Editing a nanobody against a Caenorhabditis NR LBD domain-containing protein

Target, an NR LBD domain-containing protein from Caenorhabditis: MIIQQVPIVFQYQVPALTELFHLSQKAKTELKDHGKLDSSIATAVSRLENNVAVLLLIALMPPTQKLRTVAETAFQNLEDLQNEGHFPIL

Starting nanobody, numbered sequentially along its chain: QVQLVESGGGLVQAGGSLKVSCAASGRSIIIFNMAWFRQAPGKEREFVSGILSDDGTEYADSVKGRFTISRDNTKNTVSLQMDSLKPEDTAVYYCAALLLSYRIRPSPDRYNYWGQGTQVTVSS

Predicted structure:
């Protein structure tokens, strides 16, 4: 039997994902309050929040290969956002 | 948005031990997977060890059993304890950070934040 790696590792990463979600919401609010939330930044923050929310939701579900694939995609999207340079505020 | 500074490098005899440390500032490392890379003269930067935000670890085969990576999110530091050092371990050691990932990434081009490096020299 192959050990399910995504649900186990992913489950233990929930505190870090929760912190990332809070940081993105805080950054969005601060940028909006100072009139610095342009459409490009808002889109990047929404992409971050959507992918983190997907991962947090999956963490509540029984592990399956389909959910593992969805989780891997969401993690890749977060890496892409970082590589695109959209996280200066984080 | 995070700055990384390595320390603890130096000269050590083969068979000896050395601990290198990486201090992070500007942002908590809790949202990052952290890694150590090294680069010997005339060679490409290579993966040494990585640690997930939840303390999951991975090691290059060449250092497995001799090196131990650890992180302290409270002190915002990552450390690499290097035991049984060999002359082949001589290199500049770099700390790197990658926003949360499913697994530790051994490719240096995946990492967006880098320290300046610390020289480790192992004499025969």
């Amino acid at each position: 039997m192959i050990i399910q790696q995504v649900p186990i590792v992913f489950q233990y990463q929930v505190p870090a994902l929760t912190e990332l979600f809070h940081l993105s919401q805080k950054a969005k609010t601060e940028l909006k309050d100072h009139g610095k939330l342009d459409s490009s930044i808002a889109t990047a923050v929404s992409r971050l929040e959507n992918n983190v929310a997907v991962l947090l939701l999956i963490a509540l579900m029984p592990p399956t290969q389909k959910l593992r694939t969805v989780a891997e995609t969401a993690f890749q999207n977060l890496e892409d956002l970082q590589n695109e340079g959209h996280f200066p505020i984080l | 948005q995070v700055q990384l500074v390595e320390s603890g490098g130096g000269l050590v005899q083969a068979g000896g031990s050395l601990k290198v440390s990486c201090a992070a500032s500007g942002r908590s490392i809790i949202i990052f997977n952290m890694a150590w890379f090294r680069q010997a003269p005339g060679k490409e930067r290579e993966f040494v060890s990585g640690i997930l935000s939840d303390d999951g670890t991975e090691y290059a085969d060449s250092v497995k059993g001799r090196f131990t990576i650890s992180r302290d999110n409270t002190k915002n530091t990552v450390s690499l304890q290097m035991d049984s050092l060999k002359p082949e371990d001589t290199a500049v050691y770099y700390c790197a950070a990658l926003l949360l990932s499913y697994r530790i990434r051994p490719s240096p081009d995946r990492y967006n934040y880098w320290g300046q490096g610390t020289q480790v020299t192992v004499s025969s």

Every structure and binding verdict here comes from computational prediction, and none has been measured.

1. A quick check on L98K in the binder's CDR3: is it a predicted gain, loss or wash? A gain. L98 only rests against the target's E79, whereas lysine keeps that contact and adds a salt bridge, which probably explains the improvement. At the target's L90, a backbone hydrogen bond from the binder's Y113 replaces one from its R27. This design becomes the parent, the best so far and the base for further edits.

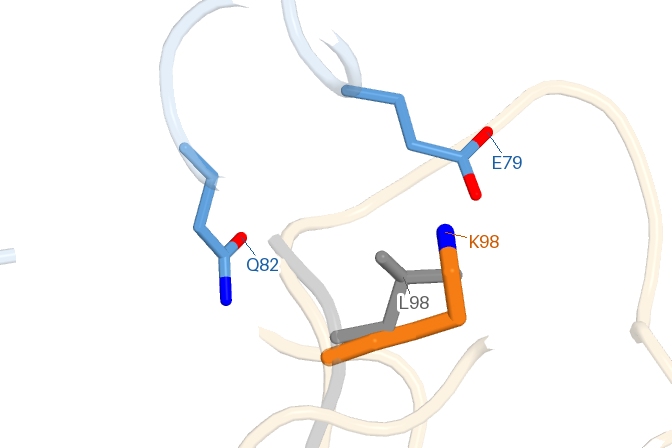
L98K beside the target's E79 and Q82, with the old side chain in gray, the new one in orange and target residues in blue. Dashes in these pictures mark polar contacts in a single prediction; a bond that most other predictions lack is treated as absent in the text.

2. If F32Y in CDR1, D54L in CDR2 and L100N in CDR3 went into the binder, would the modelled complex be more or less stable? Much less stable, with no reliable placement of the binder. In the parent, F32 has no consistent contact, D54 lies against the target's Y12 and Q13, and L100 meets its A16 and F75. A polar asparagine seems ill suited to that last, nonpolar patch, but the three edits cannot be judged separately. The parent stays.

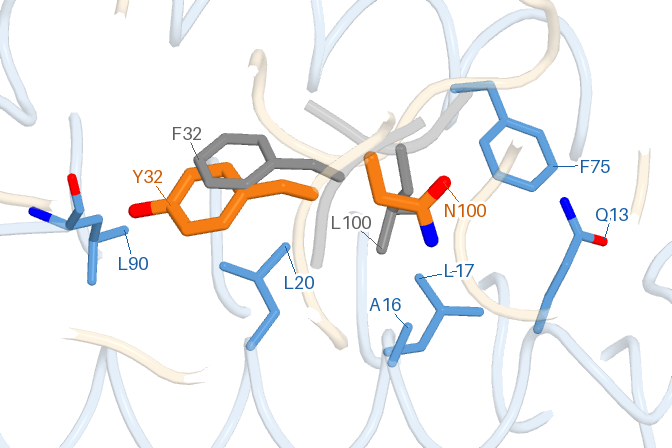
L100N and F32Y, with the target's Q13, A16, L17, L20, F75 and L90.

3. Is it fair to say that N112K, in CDR3, outperforms the parent in predicted binding? Yes, it does. N112 touches the target's Q82 and hydrogen-bonds to it. Lysine keeps the contact without that bond in this model, while the binder's neighbouring Y113 settles against the target's L90. The longer, flexible side chain may let this end of the loop sit more snugly. N112K joins L98K in the parent.

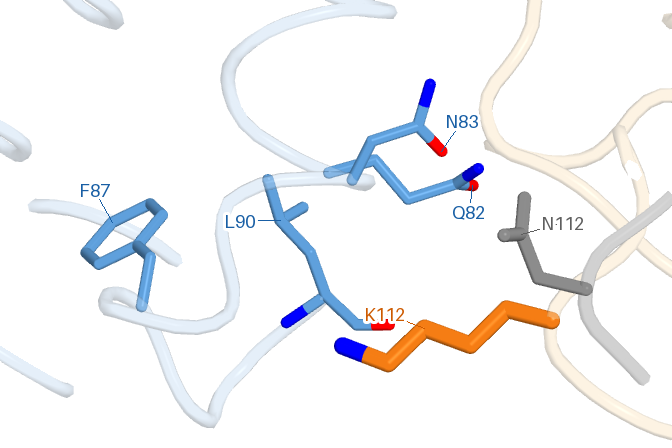
N112K near the target's Q82, N83, F87 and L90.

4. Does the Y102W design, edited in CDR3, lose predicted affinity for the target? No, affinity is about preserved. Y102 lies against the target's F10, E72 and F75. Tryptophan keeps the last two, and the binder's K98 shows its salt bridge to the target's E79, a bond that comes and goes between models. Either aromatic ring appears to serve here, and the parent keeps tyrosine.

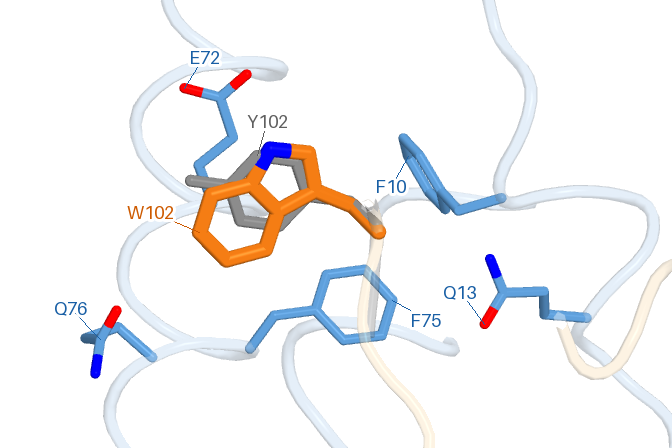
Y102W among the target's F10, Q13, E72, F75 and Q76.

5. Taken together, are N33D in CDR1 and S53T and D54N in CDR2 a predicted gain, loss or wash? A gain. S53 only grazes the target's Q13 and A16, while threonine hydrogen-bonds to Q13 and, with its extra methyl group, fits against A16. N54 keeps aspartate's contacts with the target's Y12 and Q13, and binder position 33 has no lasting contact either way. Threonine makes the most visible difference, but the credit belongs to the set, and all three edits enter the parent.

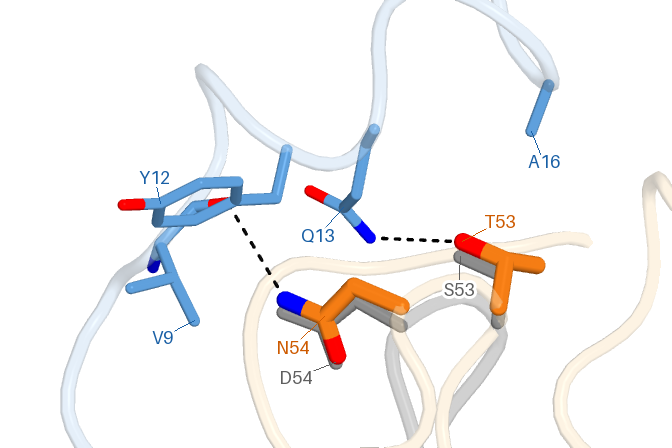
D54N and S53T facing the target's V9, Y12, Q13 and A16.

6. With L99Y in the binder's CDR3, would the modelled complex be more or less stable? Less stable. L99 nestles among the target's L20, L78, L90 and Q82. Tyrosine keeps the backbone hydrogen bond to Q82 and reaches the target's F87, but loses all three leucines, and the binder's K98, K112 and Y113 each give up a contact. A compact, branched side chain seems to fit this hydrophobic cluster better than a long ring with a hydroxyl. L99 stays.

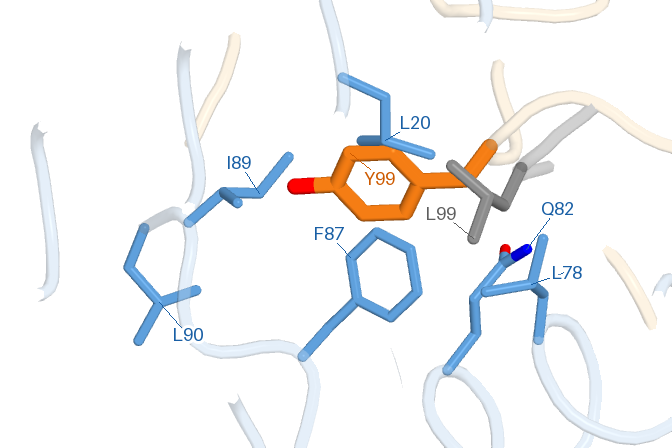
L99Y with the target's L20, L78, Q82, F87, I89 and L90.

7. Can we say that K98Y, in CDR3, outperforms the parent in predicted binding? No, it falls far short. K98 lies against the target's E79, whereas tyrosine only brushes E79 and Q82, and the binder's L99 loses its contact with the target's L78. Since lysine also beats leucine here, the position appears to favor a flexible, positive side chain beside the glutamate. The parent keeps K98.

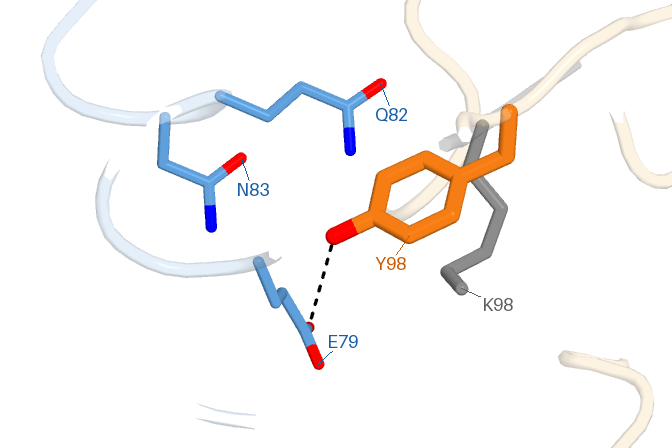
K98Y beside the target's E79, Q82 and N83.

8. Does the N54S design, edited in CDR2, lose predicted affinity? No, it holds about level. Asparagine touches the target's Y12 and Q13, and the shorter serine reaches only Q13. The Y12 contact therefore seems to contribute little, and either small polar residue can serve. With nothing gained, the parent keeps N54.

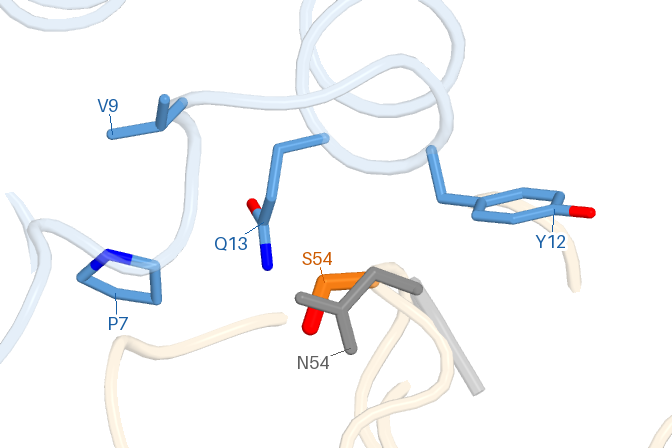
N54S near the target's P7, V9, Y12 and Q13.

9. What of P106W in CDR3: a predicted gain, loss or wash? A large loss. Neither residue makes lasting contact with the target, so the effect looks indirect. The binder's T53 and N54 let go of the target's Q13, and K98 leaves the target's E79, although the binder's L100 and Y102 each gain an interaction. Proline restricts the backbone, and a bulky tryptophan in its place may reshape the loop. P106 stays.

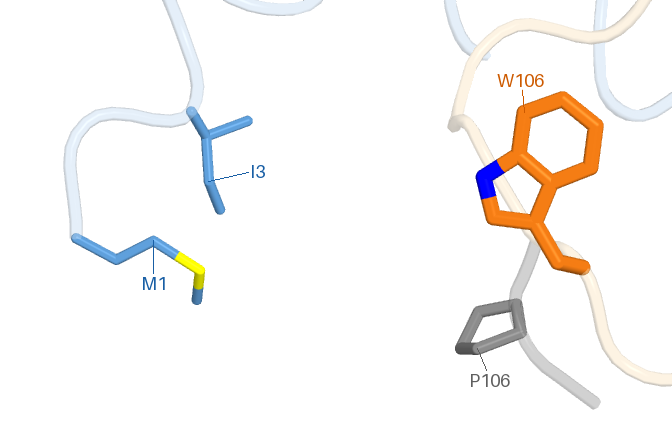
P106W with the target's M1 and I3.

10. If L100W went into CDR3, would the modelled complex be more or less stable? Far less stable. L100 sits among the target's A16, L17 and F75, and with tryptophan the prediction no longer settles on a binding position. Both residues are hydrophobic, so size and shape are the likely problem. Alongside the design containing L100N, this suggests a nonpolar space well matched to leucine, which the parent retains.

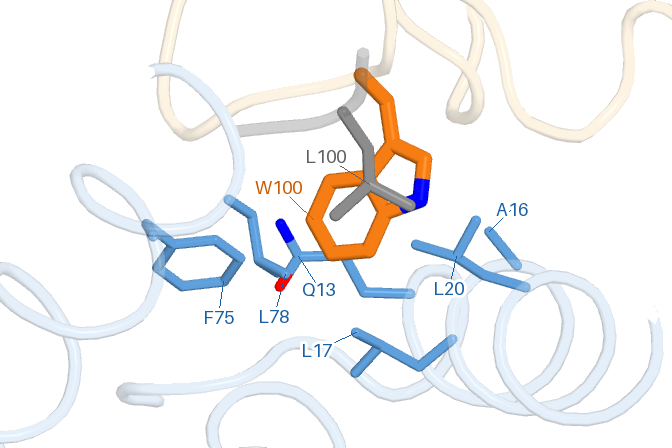
L100W with the target's Q13, A16, L17, L20, F75 and L78.

11. Does a design with L52F and T53V in CDR2 and R105N in CDR3 outperform the parent in predicted binding? No, it does far worse. Valine still touches the target's Q13 and A16 but lacks threonine's hydroxyl for bonding to Q13. N105 gives up arginine's hydrogen bond to the target's Q76 and salt bridge to its E79. Binder position 52 has no consistent contact in either form. New contacts from the binder's L100 and Y102 accompany losses at N54 and K98. No single edit can be blamed, and none is kept.

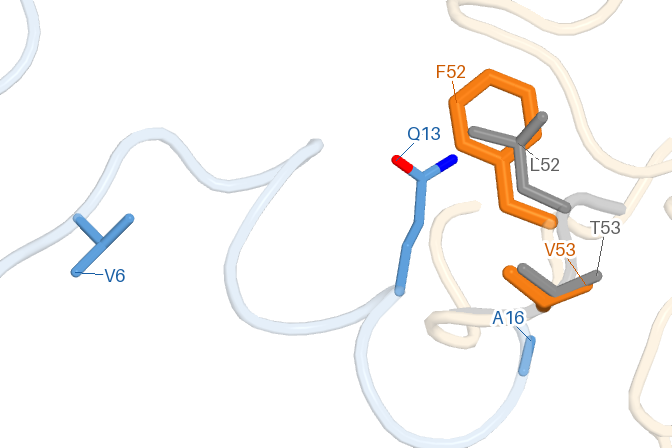
T53V and L52F near the target's V6, Q13 and A16.

12. Does the Y102V design, edited in CDR3, lose predicted affinity? Yes, it does. Tyrosine spans the target's E72 and F75, while valine touches only F75. The short side chain probably covers too little of this helix face, which tryptophan covers about as well as tyrosine. The parent is unchanged.

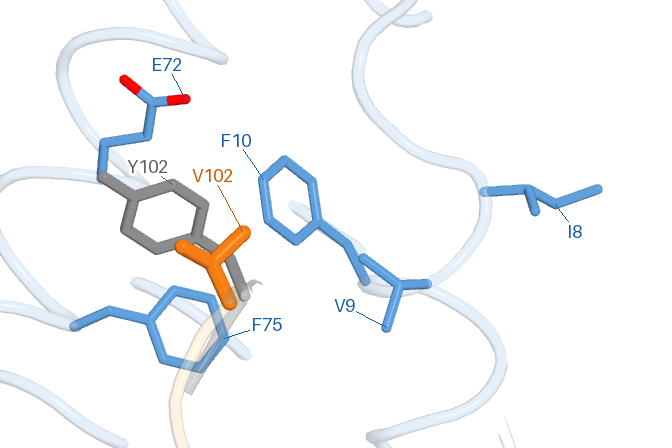
Y102V with the target's I8, V9, F10, E72 and F75.

13. How about S101A, Y102D and P106R, all in CDR3: a predicted gain, loss or wash? A large loss, and the binder moves on the target. A101 touches the target's F75 in place of serine's backbone hydrogen bond to Q13. D102 only skims the target's Q13 and F75, and R106, like proline, makes no lasting contact. The binder's I31, T53 and K98 lose interactions too. Replacing a ring with an acid near the target's acidic E72 could hurt, as could removing proline, but these effects are not separated. The parent stands.

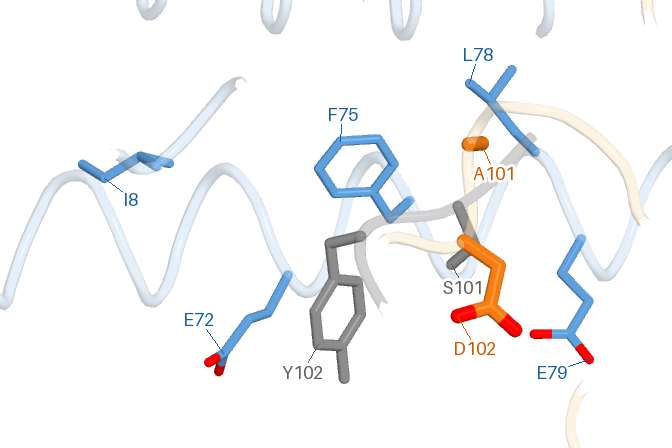
S101A and Y102D with the target's I8, E72, F75, L78 and E79.

14. With Y102L in CDR3, would the modelled complex be more or less stable? Less stable. Leucine touches the target's E72 and F75 just as tyrosine does, so the contacts alone do not explain the drop. Considering tryptophan and valine as well, the likely preference is for a broad aromatic surface, with hydrophobicity alone falling short. Y102 stays.

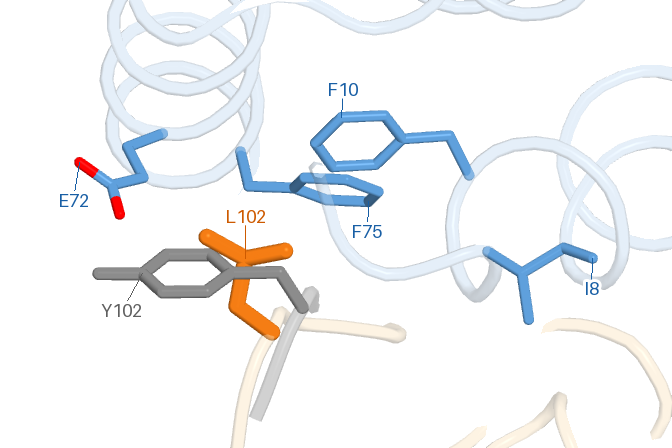
Y102L with the target's I8, F10, E72 and F75.

15. Is it fair to say that L52R, in CDR2, outperforms the parent in predicted binding? No, it underperforms. L52 has no regular contact with the target, and arginine only grazes V9 and Q13 there. The binder's S101 loses its backbone hydrogen bond to Q13, while Y102 gains a hydrogen bond to the target's E72. The long, charged side chain may disturb the arrangement around Q13 without finding a partner of its own. The parent keeps L52.

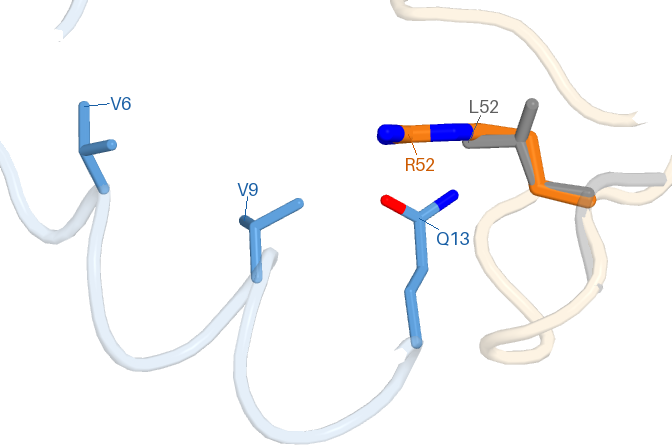
L52R near the target's V6, V9 and Q13.

16. Does the R105E design, edited in CDR3, lose predicted affinity? No, it stays about the same. Arginine's hydrogen bond to the target's Q76 and salt bridge to E79 disappear, glutamate makes no lasting contact, and the binder's K98 also slips off E79. The contacts do not explain why this costs so little, though the binder's R110 still pairs with E79. R105 appears dispensable, which cautions against blaming R105N for the earlier three-edit loss. The parent is retained.

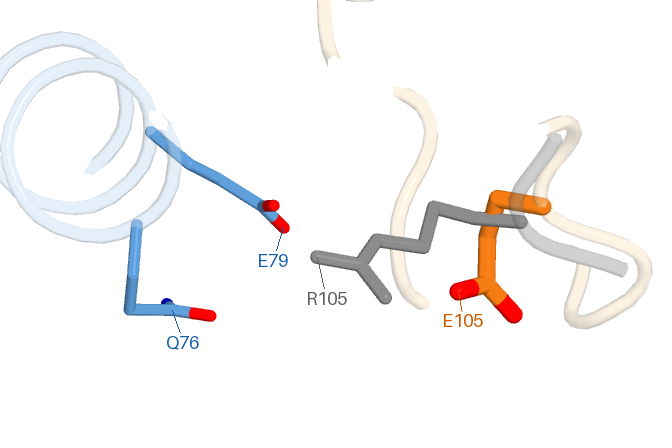
R105E with the target's Q76 and E79.

The best design overall is the fifth, which carries N33D, S53T, D54N, L98K and N112K. Its predicted binding is far better than that of the starting nanobody, and its interface is modelled with moderate confidence.

Final sequence: QVQLVESGGGLVQAGGSLKVSCAASGRSIIIFDMAWFRQAPGKEREFVSGILTNDGTEYADSVKGRFTISRDNTKNTVSLQMDSLKPEDTAVYYCAAKLLSYRIRPSPDRYKYWGQGTQVTVSS

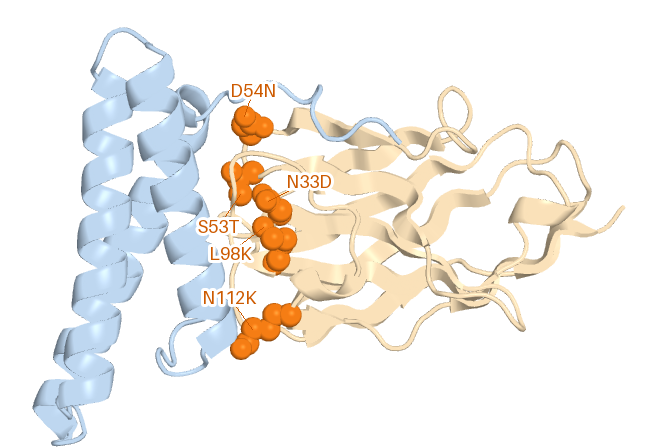
The whole final complex, with the target in pale blue, the binder in pale orange and the side chains that differ from the start as orange spheres.

The predictions favor a binder whose CDR3 fits closely against the target's hydrophobic helix faces. They favor leucine at binder position 99, against the target's L20, L78 and L90, and at 100, against A16, L17 and F75. Position 102 does best with an aromatic ring, tyrosine or tryptophan, across the target's E72 and F75.

Around that core, the models prefer lysine at binder position 98 beside the target's E79 and at 112 beside Q82, though the positive charge at 105 seems optional. Near the target's Q13, they favor threonine at 53, supported only as part of a set of edits, and a small polar residue at 54. In CDR1, I30 and I31 lie along the target's helix from A16 to L23 and R27 bonds to the backbone of its I89, but none of the three is tested by an edit.

The predictions argue against large rings at binder positions 98, 99 and 100, aliphatic replacements at 102 and arginine at 52. They also favor keeping P106, which seems to matter even without a contact of its own.